Interviewer: The target is a cupin domain protein from Gammaproteobacteria: MLDPKLRQVVSIRKDKLEPYNRYGDPIPGMSWMPLSGELHNGEFECFILRMDPGAESKPHEHVGFEEFLVMEGELIDCDDSTYRAGDYVRFLQGSKHTSRSPDGCTLLVILRGNNRTLGEMEMDEWSTPPLVRR

The starting minibinder is: MDEILKLLKKMLENAQEERAIVRAKRKAAKKSGDMEALKKYIQELKDLRRVIDVLSSLIRQEEAEQ

Modelled complex:
Amino acid sequence: MLDPKLRQVVSIRKDKLEPYNRYGDPIPGMSWMPLSGELHNGEFECFILRMDPGAESKPHEHVGFEEFLVMEGELIDCDDSTYRAGDYVRFLQGSKHTSRSPDGCTLLVILRGNNRTLGEMEMDEWSTPPLVRR
Amino acid sequence: MDEILKLLKKMLENAQEERAIVRAKRKAAKKSGDMEALKKYIQELKDLRRVIDVLSSLIRQEEAEQ
């Protein structure tokens, strides 16, 4: 007999996602659901990230690595690369970018370490594309 | 679908490789008596176990749908 205490079920259609406040104030149009534990400054985390239509991430550097699977919708990177449902993306340590989702998207994310928000001057120095596997 | 399953398995493989690396780092930190590093690596292994459990569950769920 299945013990419900040993199972976690999450539905992006039924469950409410929380405002994306991992780095302080929530980013407009972004929400998330931790899957691997409670909210924390863990070294490795797995979570669902939702970007509403028109949402944009803040410019940031990947201090560790980040990988995600696009589950729904599309995400457009700062070099205009487009990631769609079924695409897998991995950002290596030191990569910097910002992204946007004009039509919205849902990602399954694994993150090592917190991302670092970039200032205006730092944005002029970055152009390294992410590692993309198809 | 097969592509999603393959990508989930790749993510699981990456997490398992990282766990092996952190296990080696924990062993080295314990031998050297670096208690700050040891505490960090113990936490990383706890985090990775949860990530691996999530990925395994998602893979099993995807396999049942196929």

Designer: Every structure and effect here comes from a computed prediction, not a measurement.

Interviewer: Does K40M/L58Q, in the binder's second helix, improve binding, or is it a liability?

Designer: It's a predicted liability, so the start remains our baseline. Neither design docks convincingly, leaving no contacts to explain why.

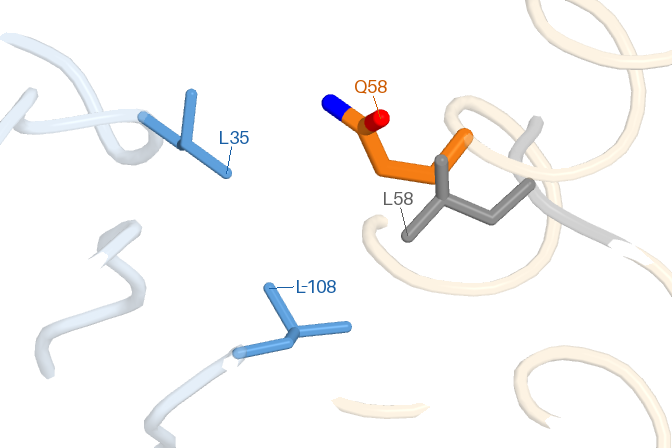
L58Q near target Leu35 and Leu108, with the old side chain gray, the new one orange and target residues blue. Dashes in these pictures mark polar contacts in a single prediction; only those that persist from model to model count as bonds in the text.

Interviewer: Is I4V/L8F/K10L/R50F, spanning both helices, likely to hurt the interaction?

Designer: Yes, it likely does. Despite the added hydrophobic surface, the binder still has no reliable placement.

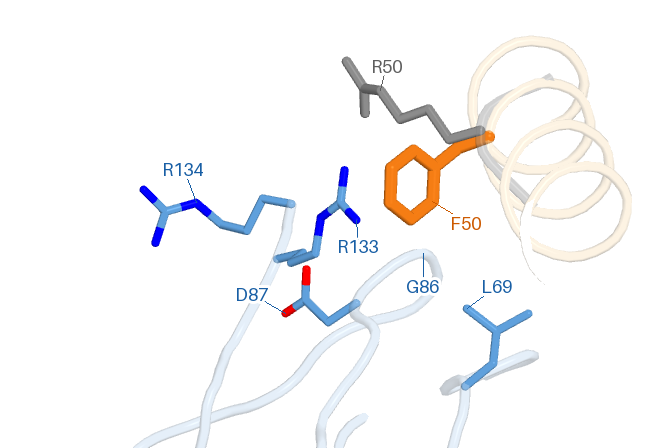
R50F near target Leu69, Asp87 and Arg133, with the old binder laid onto the new pose.

Interviewer: Against the baseline, does E18R/D47L/R50K/V54A bind better?

Designer: No, predicted binding declines. Two acidic side chains go, but the docking is too uncertain to say whether that matters.

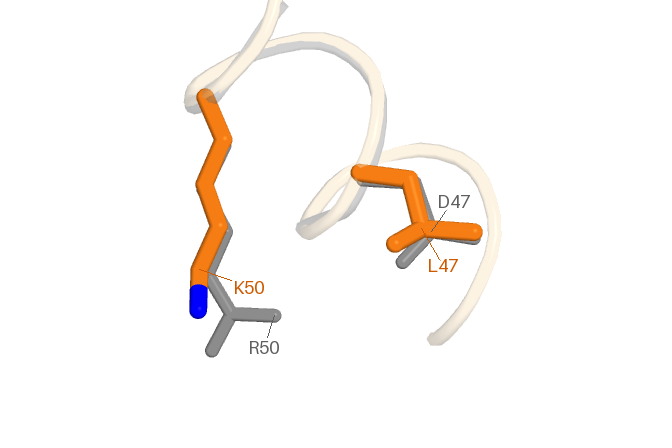
D47L/R50K, with the old binder laid onto the new pose and no target residue close enough to draw.

Interviewer: Is K25W/K40R/D47V/R50N a help or a liability?

Designer: A liability, in the model. This variant also finds no definite position, and the start stays the baseline.

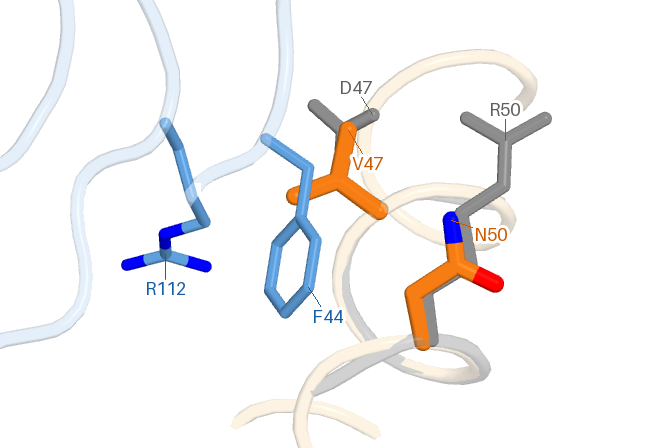
D47V/R50N near target Phe44 and Arg112, with the old binder laid onto the new pose.

Interviewer: Would L7N/Q43G/K46M/S57I hurt the interaction?

Designer: No, it's predicted to help greatly, and becomes the baseline. The binder now docks confidently. Its Asn7, on the first helix, rests against target Leu69 and Tyr88 and hydrogen-bonds to the backbone of target Gly86, which leucine's side chain cannot do. On the second helix, Ile57 grazes target Val10, while binder Gly43 and Met46 make no lasting contact. Asn7 is a plausible contributor, but the four swaps share the credit.

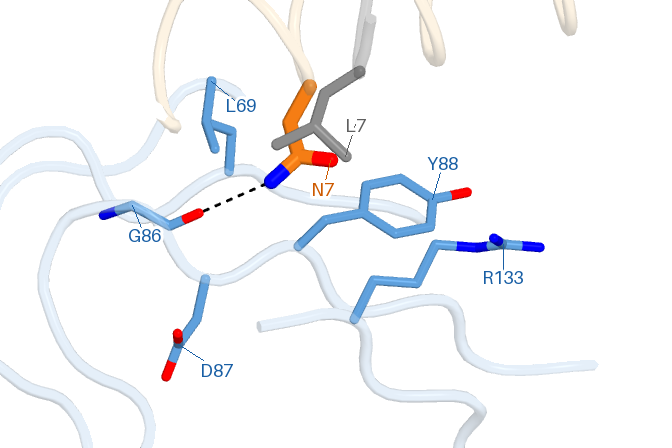
L7N beside target Leu69, Gly86 and Tyr88.

Interviewer: Does E18M/L58N bind better than this new baseline?

Designer: No, modelled binding falls sharply. Binder Met18 still touches target Phe44 but loses glutamate's salt bridge to target Arg112. Binder Leu58 lies against target Leu108, a contact the polar asparagine gives up. Either loss could matter.

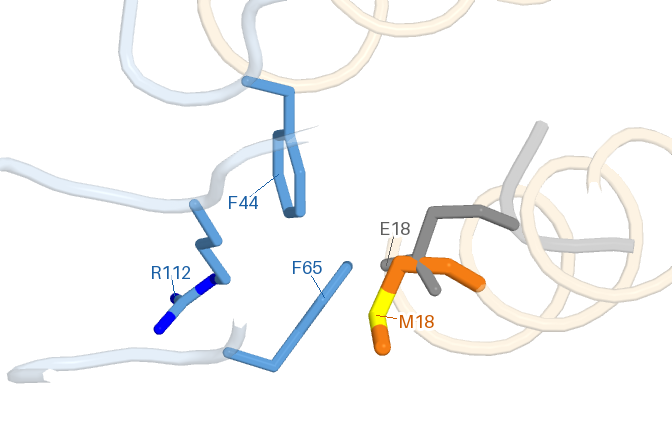
E18M beside target Phe44, Phe65 and Arg112.

Interviewer: Does L55F/Q61M strengthen binding or weaken it?

Designer: It weakens predicted binding severely, and the docking becomes uncertain. In the baseline, binder Leu55 meets target Ile110, while binder Gln61 has no steady partner. Phenylalanine may be too bulky there, though the pair doesn't isolate it.

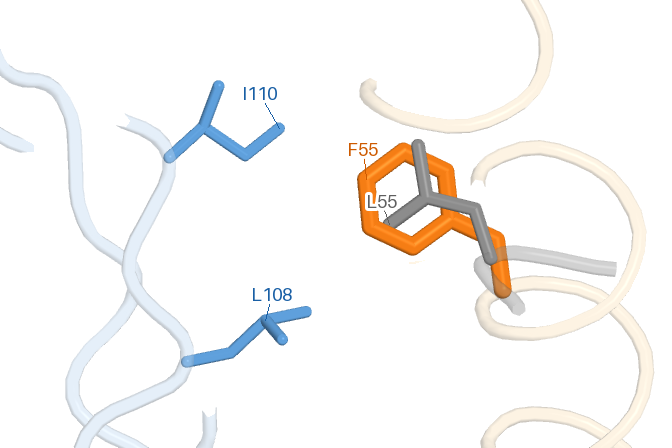
L55F beside target Leu108 and Ile110.

Interviewer: Is E18H alone likely to hurt?

Designer: Yes, it's expected to. The histidine touches target Phe65 as well as Phe44, but the salt bridge to target Arg112 disappears, as does the one from binder Glu44. The extra ring contact apparently doesn't repay the lost charge pairing.

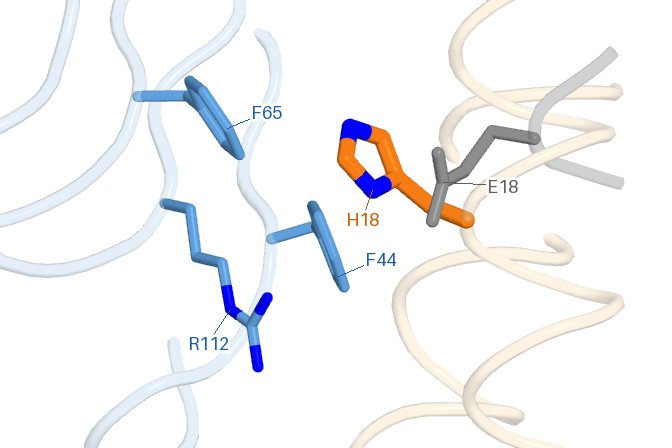
E18H beside target Phe44, Phe65 and Arg112.

Interviewer: Compared with the baseline, is binding improved with I4M/V51F?

Designer: No, computed binding drops steeply, with no dependable placement left. Binder Ile4 normally sits against target Leu69, Met71 and Gly86, and binder Val51 against target Cys46 and Ile110. Longer or larger side chains may not fit against those strands.

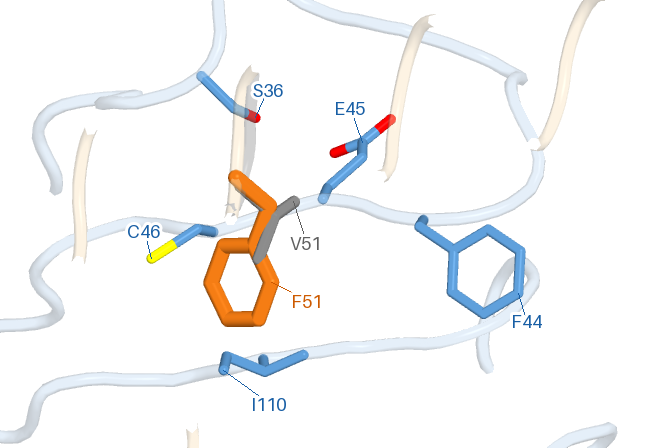
V51F near target Phe44, Cys46 and Ile110, with the variant laid onto the earlier pose.

Interviewer: Is L55P an improvement or a liability?

Designer: A large predicted liability. Proline loses leucine's contact with target Ile110 and, lacking a backbone amide hydrogen, probably distorts the second helix. Contacts shift elsewhere too: binder Val22 gains target Phe44, for example, but binder Ile4 leaves target Met71 and binder Glu18 loses its salt bridge.

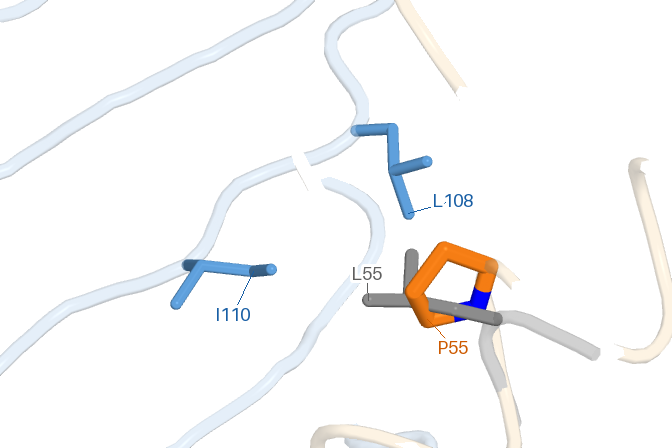
L55P beside target Leu108 and Ile110.

Interviewer: Would E3N/I4V/L48V/L55R harm the interaction?

Designer: Yes, badly, by the prediction, and the binder has no clear position. All four original residues touch the target. The valines shorten hydrophobic side chains, and arginine brings charge to the spot facing target Ile110, but I can't separate their effects.

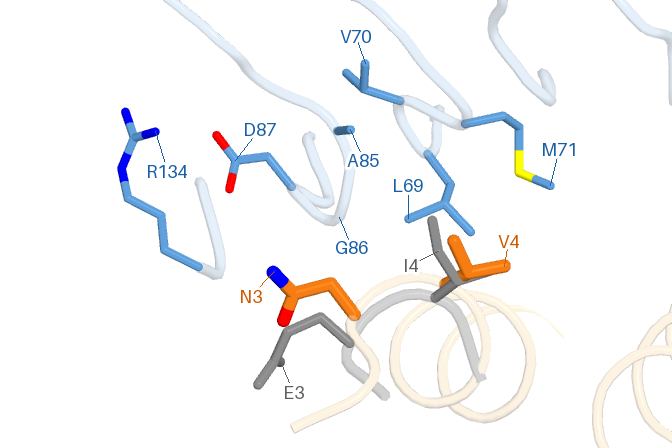
E3N/I4V near target Leu69, Met71 and Gly86, with the variant laid onto the earlier pose.

Interviewer: Does the E3N/N7L variant improve on the baseline?

Designer: No, predicted binding declines. Binder Leu7 still meets target Leu69 and Tyr88 but cannot hydrogen-bond to target Gly86, and binder Asn3 loses touch with that glycine too. Binder Ile4 and Met11 also shed contacts. The hydrogen bond may help seat the first helix, although both swaps could contribute.

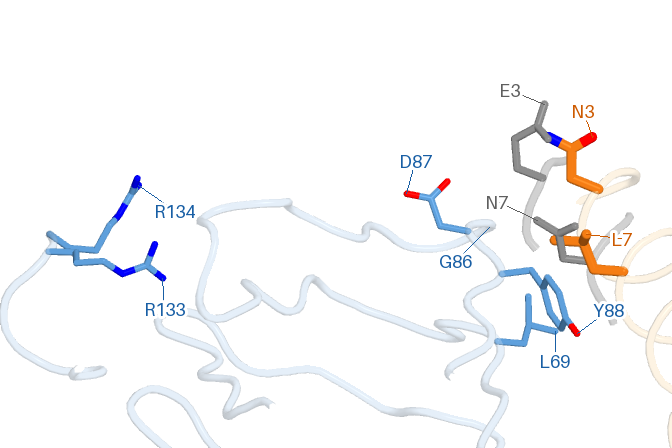
E3N/N7L beside target Leu69, Gly86 and Tyr88.

Interviewer: Does E3Y help binding or hinder it?

Designer: Neither; it's about neutral in the model, and isn't kept. Tyrosine leans on target Gly86 just as glutamate does, suggesting a tolerant position. New contacts elsewhere, with target Gly42 and Gln8, bring no clear benefit.

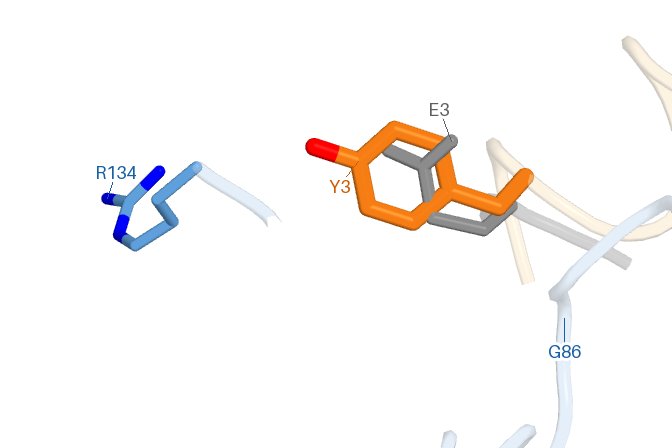
E3Y beside target Gly86 and Arg134.

Interviewer: Is L8K likely to damage the interaction?

Designer: Yes, the predicted damage is large, and the docking is no longer trustworthy. Binder Leu8 rests on target Leu69. Lysine presumably puts a charge in a nonpolar patch, where shedding water is costly.

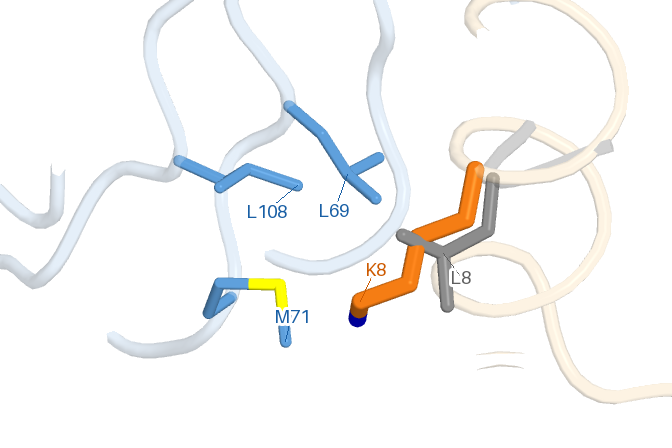
L8K near target Leu69, Met71 and Leu108, with the variant laid onto the earlier pose.

Interviewer: Does L48F bind better than the baseline?

Designer: No, modelled binding is far worse. The ring keeps leucine's contact with target Phe44 and reaches target Arg112. However, binder Glu18 and Glu44 come off target Phe44, and binder Val51 leaves target Ile110. The added bulk seems to displace its neighbours.

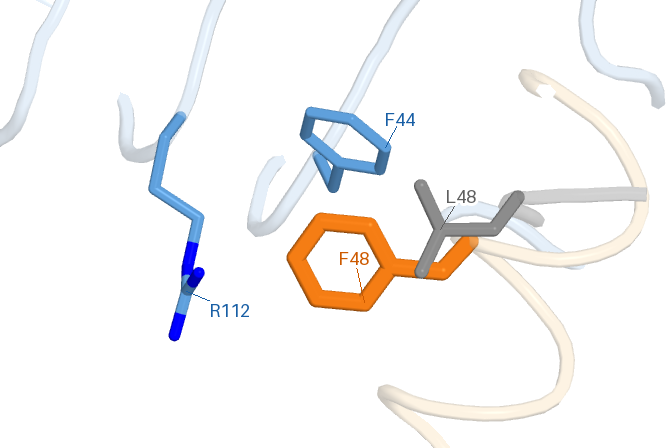
L48F beside target Phe44 and Arg112.

Interviewer: Is K10M/L48V/L55T/L58I a gain or a liability?

Designer: A major predicted liability, with no settled placement. It replaces three binder leucines that meet target Phe44, Ile110 and Leu108. Their replacements branch close to the backbone, which may suit both packing and helix less well, but no single swap can be blamed.

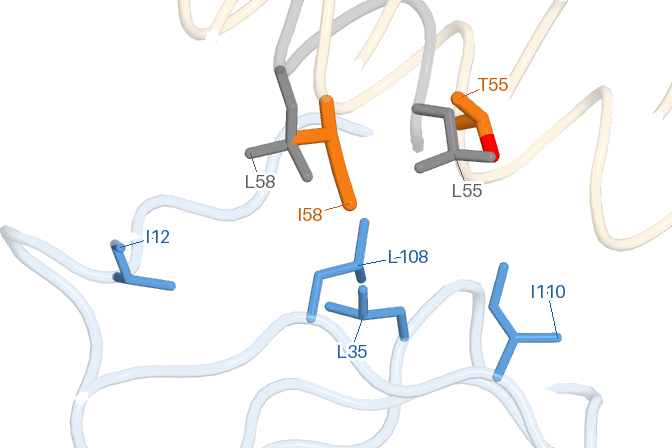
L55T/L58I beside target Leu35, Leu108 and Ile110.

Interviewer: Would K10L by itself hurt the interaction?

Designer: No, it's predicted to help, and joins the baseline. Binder Lys10 sits near target Arg133, positive beside positive. Leucine instead nestles against that arginine and target Tyr88, so it probably trades repulsion for packing. Elsewhere, binder Asp47 gains target Gly42, though binder Lys40 now approaches the like-charged target Arg112.

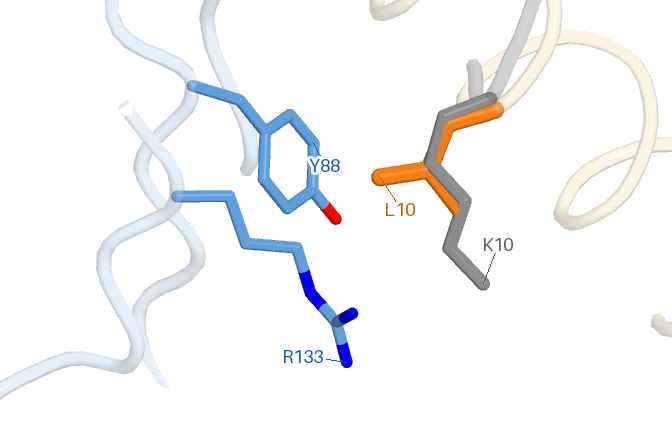
K10L beside target Tyr88 and Arg133.

Interviewer: Against that baseline, does E3P/V51I improve binding?

Designer: Yes, predicted binding improves, and both swaps carry forward. Binder Ile51 touches target Phe44, Glu45, Cys46 and Ile110, as valine does, perhaps filling the space better. Binder Pro3 stays against target Gly86, near the helix's start, where proline is easily tolerated. Binder Lys6 gains a hydrogen bond to the backbone of target Arg134, and binder Lys40 is no longer near target Arg112. Either swap could be responsible.

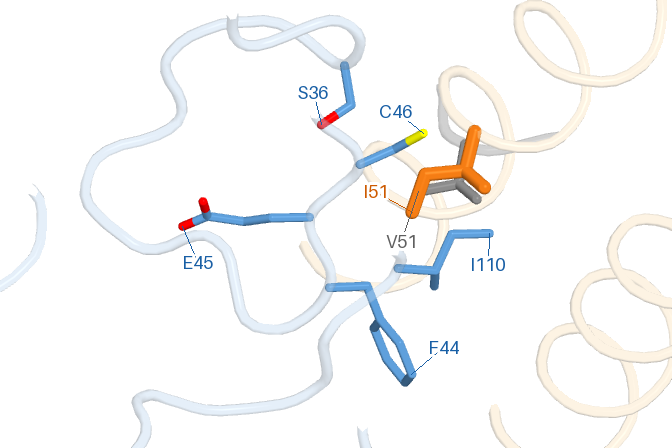
V51I beside target Phe44, Glu45, Cys46 and Ile110.

Interviewer: Does E18H/E44N improve binding, or is it a liability?

Designer: Neither; computed binding is on a par, so the baseline stands. Binder His18 again adds target Phe65. Binder Asn44 keeps target Phe44 and removes a negative charge near target Glu43, though it stops touching that residue. In this baseline, binder Glu18 has no salt bridge to lose, which may explain why histidine is tolerated here. The two swaps might also offset each other.

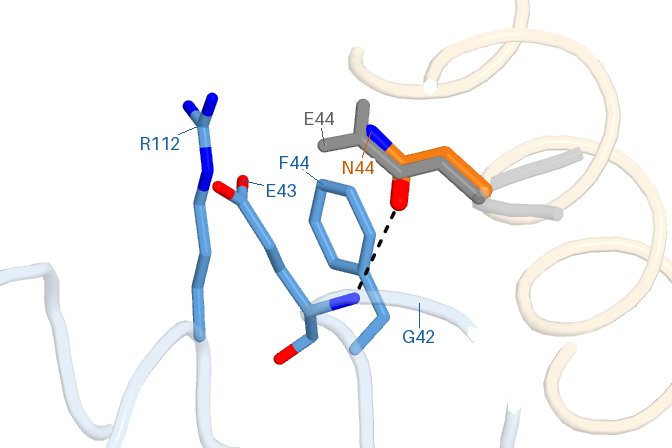
E44N beside target Glu43, Phe44 and Arg112.

Interviewer: Which design comes out best overall?

Designer: The one carrying E3P/L7N/K10L/Q43G/K46M/V51I/S57I. It docks confidently and is predicted to bind far better than the start: MDPILKNLKLMLENAQEERAIVRAKRKAAKKSGDMEALKKYIGELMDLRRIIDVLSILIRQEEAEQ

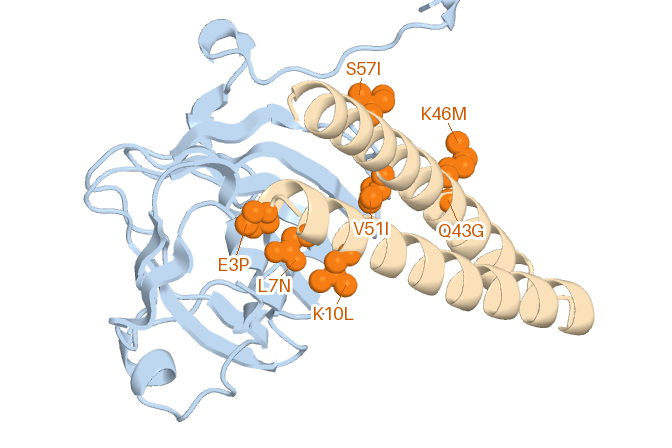
The final complex, with the target pale blue, the binder pale orange and side chains that differ from the start as orange spheres.

Interviewer: So what does this target want from a binder?

Designer: The predictions favor two helices laying medium-sized hydrophobic side chains across the target's strands. On the first helix, Ile4, Leu8 and Met11 together cover target Met71, Leu69, Leu108 and Ile110. Polar amides sit alongside: binder Asn7 hydrogen-bonds to the backbone of target Gly86, and binder Asn14 to target Glu67 and Tyr88. Binder Met11 and Asn14 are never varied, so their roles rest on the modelled structure alone. Near target Arg133, binder position 10 prefers leucine to lysine, the only gain traced to a single swap.

On the second helix, the predictions favor Leu48 against target Phe44, Ile51 and Leu55 against target Ile110, and Leu58 against target Val10 and Leu108. Binder position 3 seems permissive, while position 18 appears to prefer glutamate when it can pair with target Arg112.

They argue against lysine at binder position 8, phenylalanine at 48 and proline at 55. Less certainly, because those swaps come in groups, they also discourage aromatic rings at 51 or 55 and polar replacements for the leucines at 55 and 58.